Designing a minibinder against deoxyribose-phosphate aldolase

The target is deoxyribose-phosphate aldolase from Aquificales. The site spans two neighboring stretches of its surface, one near the start of the chain and one along its last helix and tail. All structures and binding outcomes here come from computation, not experiment.

Target sequence: MIDVRKYIDNAALKPHLSEKEIEEFVLKSEELGIYAVCVNPYHVKLASSIAKKVKVCCVIGFPLGLNKTSVKVKEAVEAVRDGAQELDIVWNLSAFKSEKYDFVVEELKEIFRETPSAVHKVIVETPYLNEEEIKKAVEICIEAGADFIKTSTGFAPRGTTLEEVRLIKSSAKGRIKVKASGGIRDLETAISMIEAGADRIGTSSGISIAEEFLKRHLI

Starting binder, 92 residues: SEEDKIELTPEEIERLVDNLPKLAKTDPEELGQALFAFARLITKKQFAEVHSKVFDYGEKNGLLGNFKKIGLDPDVVKTEEGIFALRDKWNQ

In silico complex, binder last:
């Protein structure tokens, strides 16, 4: 059985979560052997202070991606300073839809240059993209030098589909890793996304998924 | 609350108590992770049974030092009251 815990970025991104709730979320993720937690910039220092083995990811320009480039850069730099090891950056979807591809590439490159120690994942928001746009998004993320293309913020009207993950994986041809996120709420769905080619899973249900894995693994 | 916990069948308990204590030698980190998970998943009574069998196995096989290294202190959790206190802590 695949140990899905090695693939999970466990997300606590809802704005109403208290600092105590963030602490407990990070601690439980650590105790269950989950690979990473993903938090908003305000929570990075707190999460980093608790994490021992669990990695700390931070979302940047989240969820809309329409922040000015200089603001995204500063947010990313401060997140890394506060202890973020991975950055999940929402690209400028409006610029992409306007076919301003060099702007999108250059914005991402500027963020990456200023945060060289971090793993970089680019959220392209696949629920708003057609098949040809997804293929173009893969090429843009590769050109920018991203470590991962990530499907969705989880804040779009629908989640990521297996078909989208398969299309991204086949288009990537091993040049970029894939993070599937949005609507992944149980163990079977997480396994299906990994089998479809996801190298990482984004979910807010990582605790229940890890517990179900351990139950099935040992019973 | 206890109403939200699953209740394992006798066969599921038997498989769990056969498999879980063996991790004490092969993967003690996963043993700790599994005990944490089951403290949150199963009933108080069943957790006490599973925990007791893990420690019985560890005592018979000279593994209590290994348990202590992963934060499972046998002197603290050898009584039913101690087991329940640990479980309640992990459900927070």
């Amino acid at each position: 059985m695949i140990d899905v815990r090695k693939y999970i970025d466990n997300a606590a991104l809802k704005p109403h979560l208290s600092e105590k709730e963030i602490e407990e979320f990070v601690l439980k993720s650590e105790e269950l052997g989950i690979y990473a937690v993903c938090v908003n910039p305000y929570h990075v220092k707190l999460a980093s202070s608790i994490a021992k083995k669990v990695k700390v990811c931070c979302v940047i320009g989240f969820p809309l991606g329409l922040n000015k480039t200089s603001v995204k850069v500063k947010e990313a730099v401060e997140a890394v300073r506060d202890g973020a090891q991975e950055l999940d950056i929402v690209w400028n979807l409006s610029a992409f839809k306007s076919e301003k591809y060099d702007f999108v590439v250059e914005e991402l490159k500027e963020i990456f240059r200023e945060t060289p120690s971090a793993v970089h994942k680019v959220i392209v928001e696949t629920p708003y993209l057609n098949e040809e746009e997804i293929k173009k998004a893969v090429e843009i993320c590769i050109e920018a030098g991203a470590d991962f293309i990530k499907t969705s913020t989880g804040f779009a009207p629908r989640g990521t589909t297996l078909e989208e993950v398969r299309l991204i994986k086949s288009s990537a041809k091993g040049r970029i890793k894939v993070k599937a996120s949005g609507g992944i709420r149980d163990l079977e769905t997480a396994i299906s996304m990994i089998e479809a080619g996801a190298d990482r899973i984004g979910t807010s249900s990582g605790i229940s998924i890890a517990e179900e894995f351990l139950k099935r693994h040992l019973i | 609350s206890e109403e939200d916990k699953i209740e394992l069948t006798p066969e599921e308990i038997e498989r769990l108590v056969d498999n879980l204590p063996k991790l004490a030698k092969t993967d003690p980190e996963e043993l700790g992770q599994a005990l944490f998970a089951f403290a949150r998943l199963i009933t108080k009574k069943q957790f006490a049974e599973v925990h007791s069998k893990v420690f019985d196995y560890g005592e018979k096989n000279g593994l209590l030092g290994n348990f202590k290294k992963i934060g499972l202190d046998p002197d603290v959790v050898k009584t039913e009251e101690g087991i329940f206190a640990l479980r309640d802590k992990w459900n927070q």

The binder's second helix lies across the site, meeting the target's Arg5, Lys28, Glu31 to Gly33, Lys53, and residues from Glu211 to Ile219. Its first helix reaches the target's Leu218 and Ile219. Every swap is in the binder, and each step is made on, and compared with, the best design so far.

Step 1. Briefly, what do I6Q, E30Y and L41F do to binding?

Prediction: They impair it. Gln6 gains a hydrogen bond to the target's Lys215, and Phe41 rests against that lysine, whereas Leu41 met Glu211. Tyr30 lies against the target's Arg5, Leu214, His217 and Leu218 but cannot keep Glu30's salt bridge to Arg5. Losing that charge pair may outweigh the added packing, though no swap is tested alone. The starting design stays.

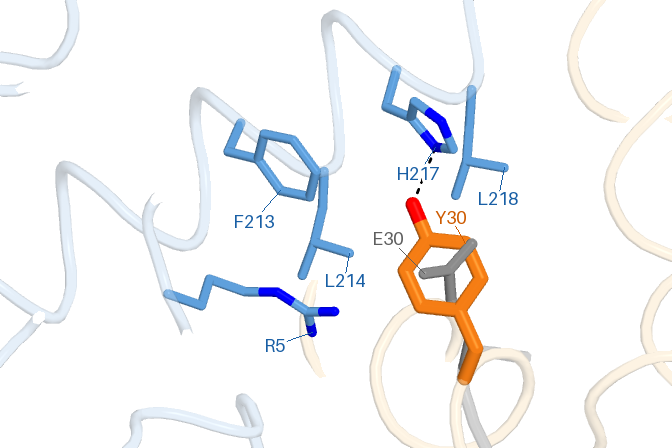
E30Y beside the target's Arg5, Leu214, His217 and Leu218, with the old side chain gray, the new one orange and target residues blue. Only one of the repeated predictions is pictured each time, with dashes for its possible hydrogen bonds; only those that persist from model to model count as bonds in the text.

Step 2. What would you expect H51F to do to the strength of binding, if anything?

Prediction: Probably strengthen it. Neither side chain at this third-helix position makes steady contact with the target, although the binder's Arg15 now reaches the target's Ile219. Phenylalanine might settle the binder's own fold, but the contacts do not establish a cause. H51F is carried forward.

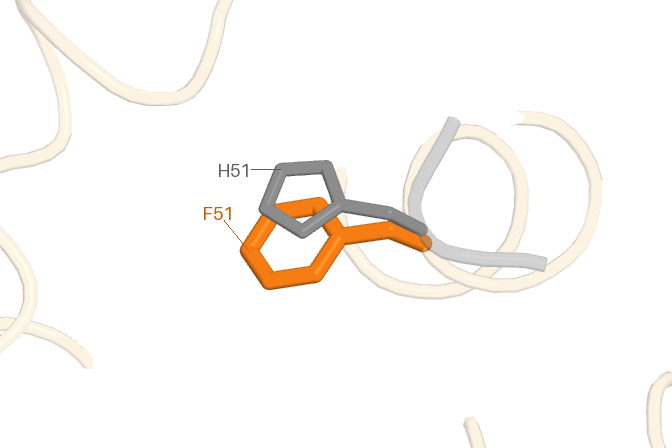
H51F, with no target residue near enough to draw.

Step 3. Does the E29A, A37M variant retain less affinity than the best design so far?

Prediction: Yes, much less. Ala29 gives up the salt bridge to the target's Lys53. Met37 keeps alanine's contacts with the target's Glu211 and Leu214 and adds Lys215, while the binder's Phe38 loses Lys215 and Leu218. The longer side chain may crowd a close fit, though the lost charge could also matter. Both swaps are dropped.

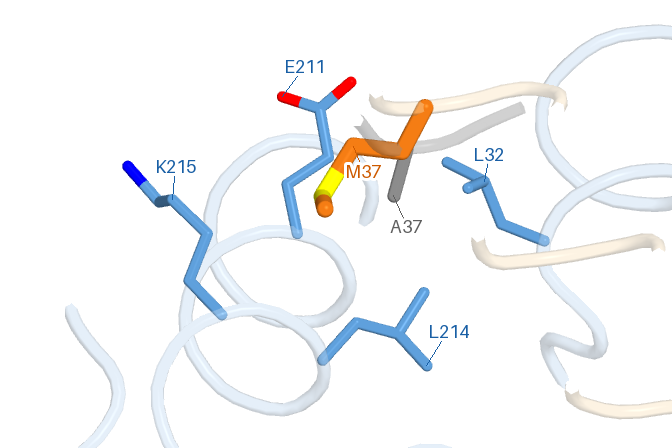
A37M among the target's Leu32, Glu211, Leu214 and Lys215.

Step 4. Which bin fits I6E, Q33H and K53R: stronger binder, weaker binder or no change?

Prediction: Stronger binder. In the opening loop, Glu6 turns isoleucine's simple contact with the target's Lys215 into a salt bridge. His33 trades glutamine's hydrogen bond to the target's Arg5 for one to the Glu31 backbone, still lying against Leu32 and Gly33. Position 53 of the binder has no steady target contact either way. The binder's Glu30 also loses an unfavorable approach to the target's Asp3, along with a hydrogen bond to His217. Better charge matching is plausible, but credit belongs to the set, and all three are kept.

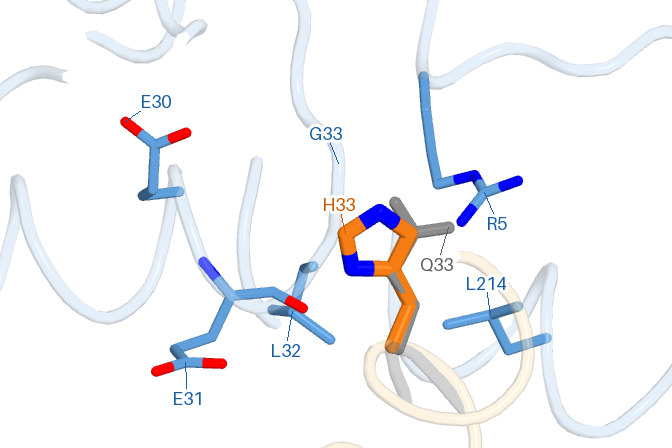
Q33H near the target's Arg5, Glu31, Leu32 and Gly33.

Step 5. In brief, how do E29W, F38W and R40N affect binding?

Prediction: They impair it severely, and the binder can no longer be placed reliably. Glu29 and Arg40 had formed salt bridges with the target's Lys53 and Glu211, which neutral replacements cannot do. Phe38 had nestled against the target's Lys215, Leu218 and Ile219, where tryptophan may be too bulky. None is kept.

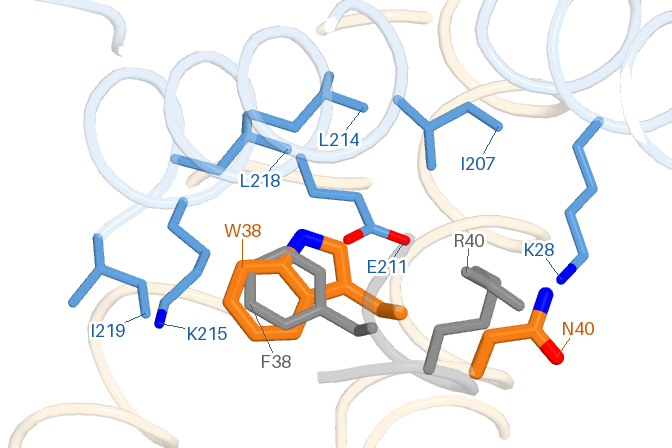
F38W and R40N with the target's Lys28, Glu211, Lys215, Leu218 and Ile219.

Step 6. How would you expect D18K and E59K to alter binding strength, if at all?

Prediction: Probably very little. These positions, in the first and third helices, have no steady target contact before or after, which likely explains why reversing their charges is tolerated. Neither swap is kept.

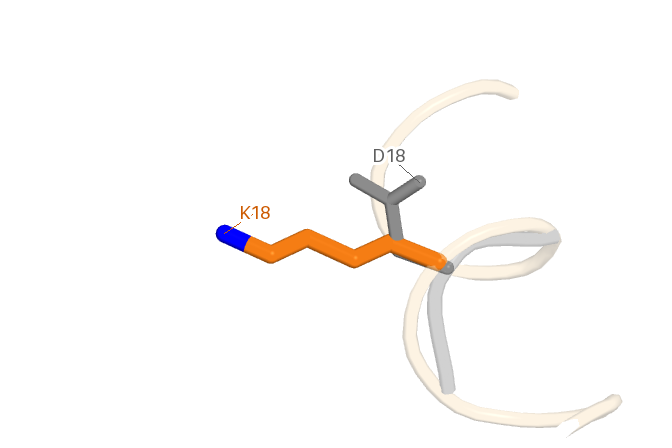
D18K, with no target residue close enough to show.

Step 7. Does the E29D, Q92M variant hold less affinity than the best design so far?

Prediction: No, about the same. The shorter Asp29 still forms a salt bridge with the target's Lys53. The binder's last residue hydrogen-bonds to the target's Lys28 through its backbone, which methionine does just as glutamine did. The design stays as it was.

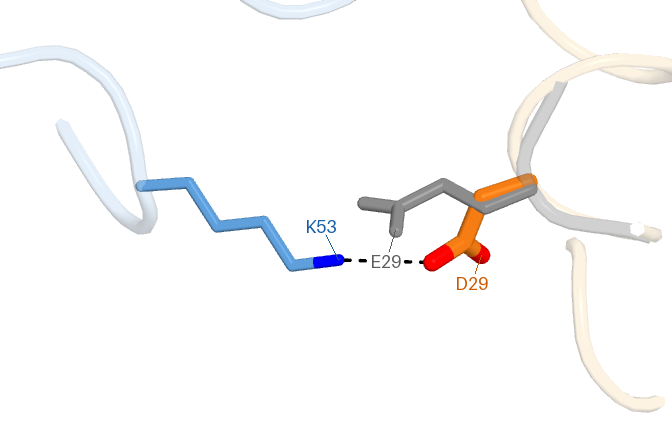
E29D beside the target's Lys53.

Step 8. Sort Y57F: stronger binder, weaker binder or no change?

Prediction: No appreciable change. The swap removes a hydroxyl from a third-helix ring that has no lasting target contact in either form. Tyr57 stays.

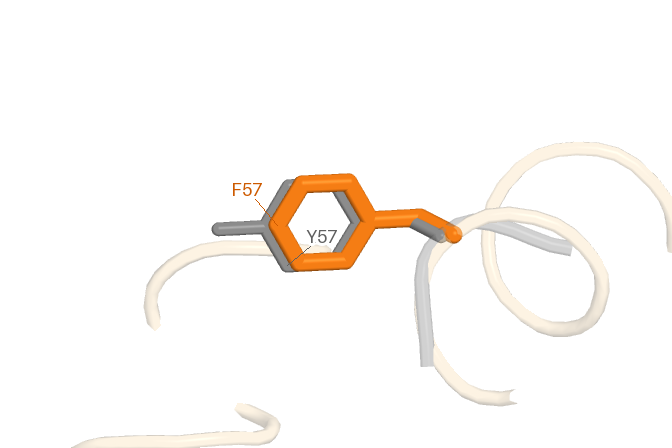
Y57F, with no target residue within drawing range.

Step 9. Briefly, what effect do E7K, E11K and F84K have on binding?

Prediction: Essentially none. The lysines, in the opening loop, first helix and sixth helix, find no steady partner on the target, and neither did the residues they replace. They are not retained.

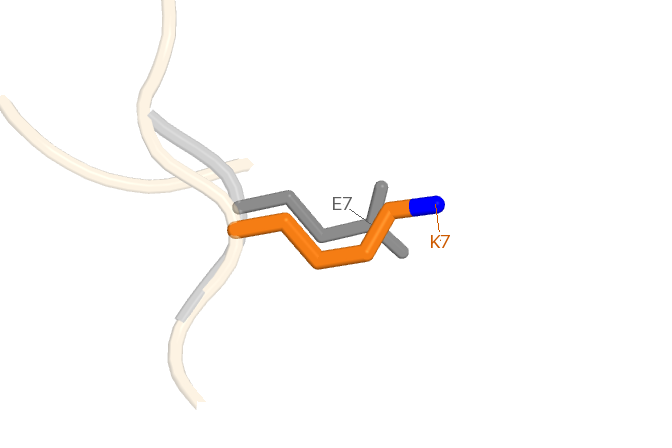
E7K, with no target residue nearby to draw.

Step 10. What do you expect E80K to do to binding strength, if anything?

Prediction: Probably nothing. This sixth-helix position does not engage the target with either charge, so there is no pairing to make or break. Glu80 stays.

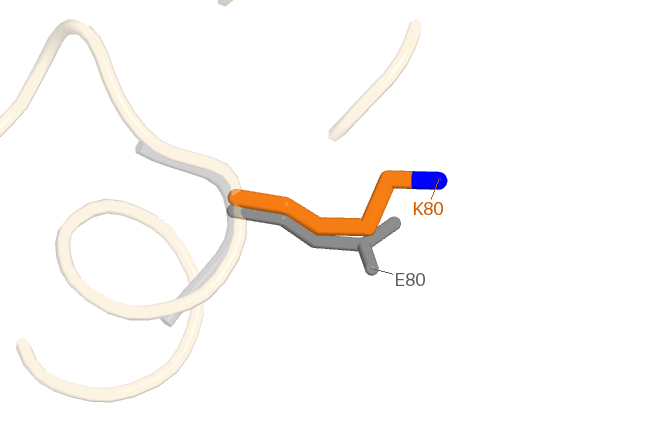
E80K, with no target residue near enough to show.

Step 11. Does the P21R, K45E variant retain less affinity than the best design so far?

Prediction: No, it holds more. Neither position touches the target steadily, before or after. Elsewhere, the binder's Asn19 and Leu23 settle against the target's Leu218, and its Phe38 gains Leu214. Removing a proline from the first helix could improve how that helix sits, but this is an inference, and K45E may contribute. Both are carried forward.

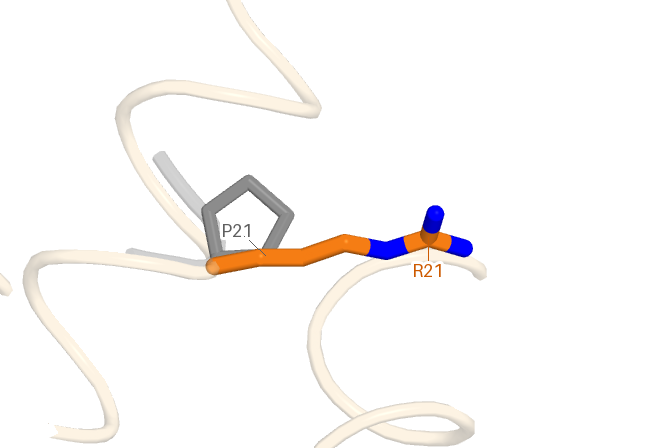
P21R, with no target residue close enough to draw.

Step 12. Where does H33F belong: stronger binder, weaker binder or no change?

Prediction: No real change. Phenylalanine covers the target's Glu31, Leu32 and Gly33 as histidine does, but lacks the hydrogen bond to the Glu31 backbone. That bond therefore seems dispensable when a similar ring fills the space. His33 stays.

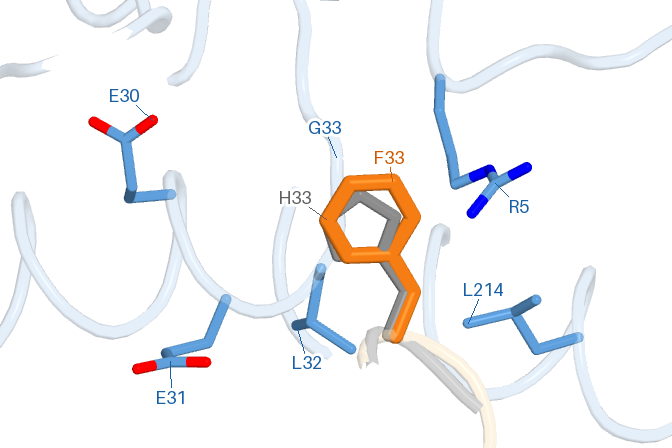
H33F beside the target's Glu31, Leu32 and Gly33.

Step 13. In short, what do L8Q, E30V and A37G do to binding?

Prediction: They impair it greatly. Gln8 only grazes the target's Ile219, which leucine had rested against. Val30 loses the salt bridge to the target's Arg5. Gly37 gives up alanine's contacts with the target's Glu211 and Leu214, and glycine can also loosen a helix. Any of these could contribute, and all are dropped.

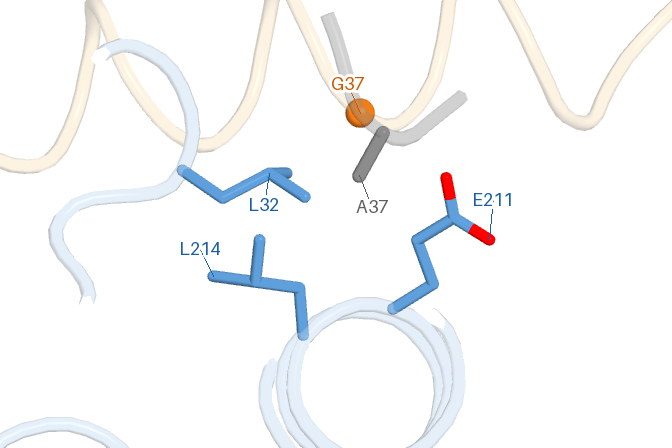
A37G near the target's Leu32, Glu211 and Leu214.

Step 14. What would you expect of binding strength after L16K, L23D and H33W?

Prediction: Probably a steep fall, with no dependable bound arrangement. Leu23 had touched the target's Leu218, and Leu16 had brushed Leu218 and Ile219. Charges suit that greasy patch poorly and may also disturb the binder's fold. Tryptophan may overfill the space by the target's Glu31 to Gly33. The swaps are discarded.

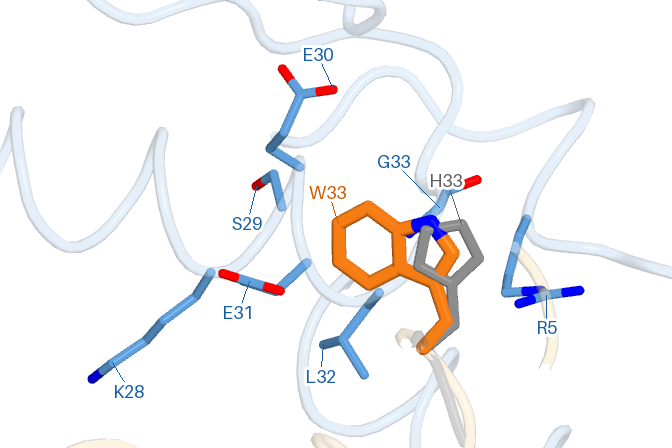
H33W laid onto the earlier design's pose, near the target's Glu31, Leu32 and Gly33.

Step 15. Does the R15V, A37D, L41F variant keep less affinity than the best design so far?

Prediction: Yes, far less, and its position on the target becomes uncertain. Arg15 had only skimmed the target's Leu218 and Ile219, while Ala37 and Leu41 both met its Glu211. Asp37 would press a negative charge against that glutamate, a plausible source of repulsion. L41F also appeared in the weaker variant of step 1, so it may share the blame. None is kept.

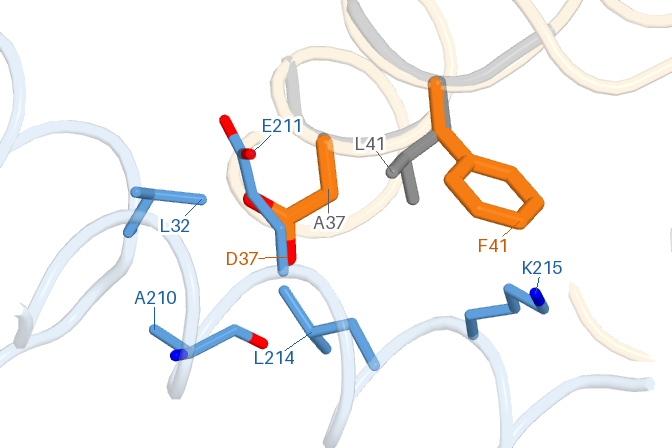
A37D and L41F laid onto the earlier design's pose, near the target's Glu211, Leu214 and Lys215.

Step 16. Sort R15F, H33R and F38D: stronger binder, weaker binder or no change?

Prediction: A much weaker binder, with no trustworthy docking position. Asp38 replaces a ring that spanned the target's Leu214, Lys215, Leu218 and Ile219 with a small charged group, probably a poor match for that largely nonpolar surface. Arg33 removes the ring beside the target's Leu32 and might be repelled by Arg5. Phe15 replaces only a glancing contact. The effects cannot be separated, and all three are dropped.

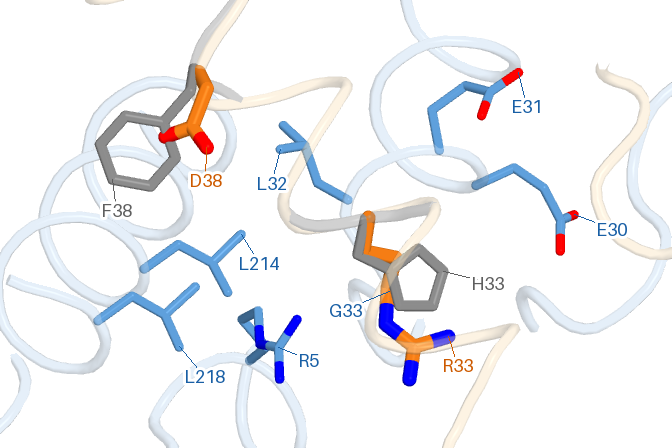
H33R and F38D laid onto the earlier design's pose, near the target's Arg5, Leu32, Leu214 and Leu218.

The best design overall comes from step 11 and carries I6E, P21R, Q33H, K45E, H51F and K53R. It is predicted to bind far better than the start, with a confidently modelled interface.

Final binder: SEEDKEELTPEEIERLVDNLRKLAKTDPEELGHALFAFARLITKEQFAEVFSRVFDYGEKNGLLGNFKKIGLDPDVVKTEEGIFALRDKWNQ

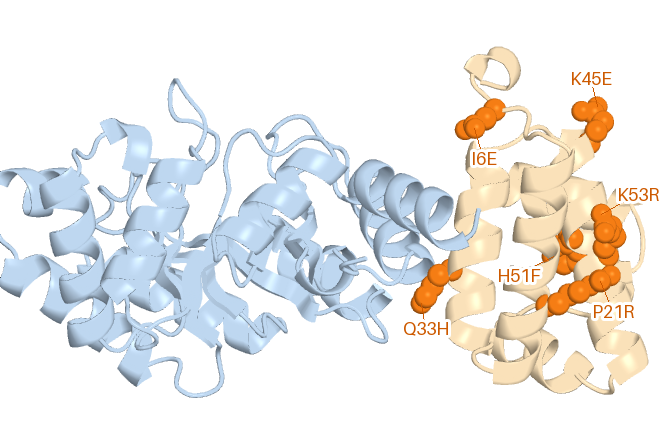
The whole final complex, with the target pale blue, the binder pale orange and side chains that differ from the start as orange spheres.

The predictions favor a binder that covers the target's Leu214, Leu218 and Ile219 with nonpolar side chains, chiefly Phe38, supported by Leu8 and Leu23. Alanine suits binder position 37, with Leu41 nearby against the target's Glu211. Beside the target's Glu31 and Leu32, they favor Phe36 and a modest ring, histidine or phenylalanine, at 33. Around these contacts they favor matched charges: the binder's Glu6 with the target's Lys215, Glu30 with Arg5, Arg40 with Glu211, and either acid at 29 with Lys53.

They disfavor charges on the greasy patch, tryptophan at 33 or 38, replacing Ala37, and giving up the salt bridges, although each warning rests on combined swaps. Changes away from the interface are mostly neutral, but some are predicted to help, perhaps by adjusting how the binder presents its helices.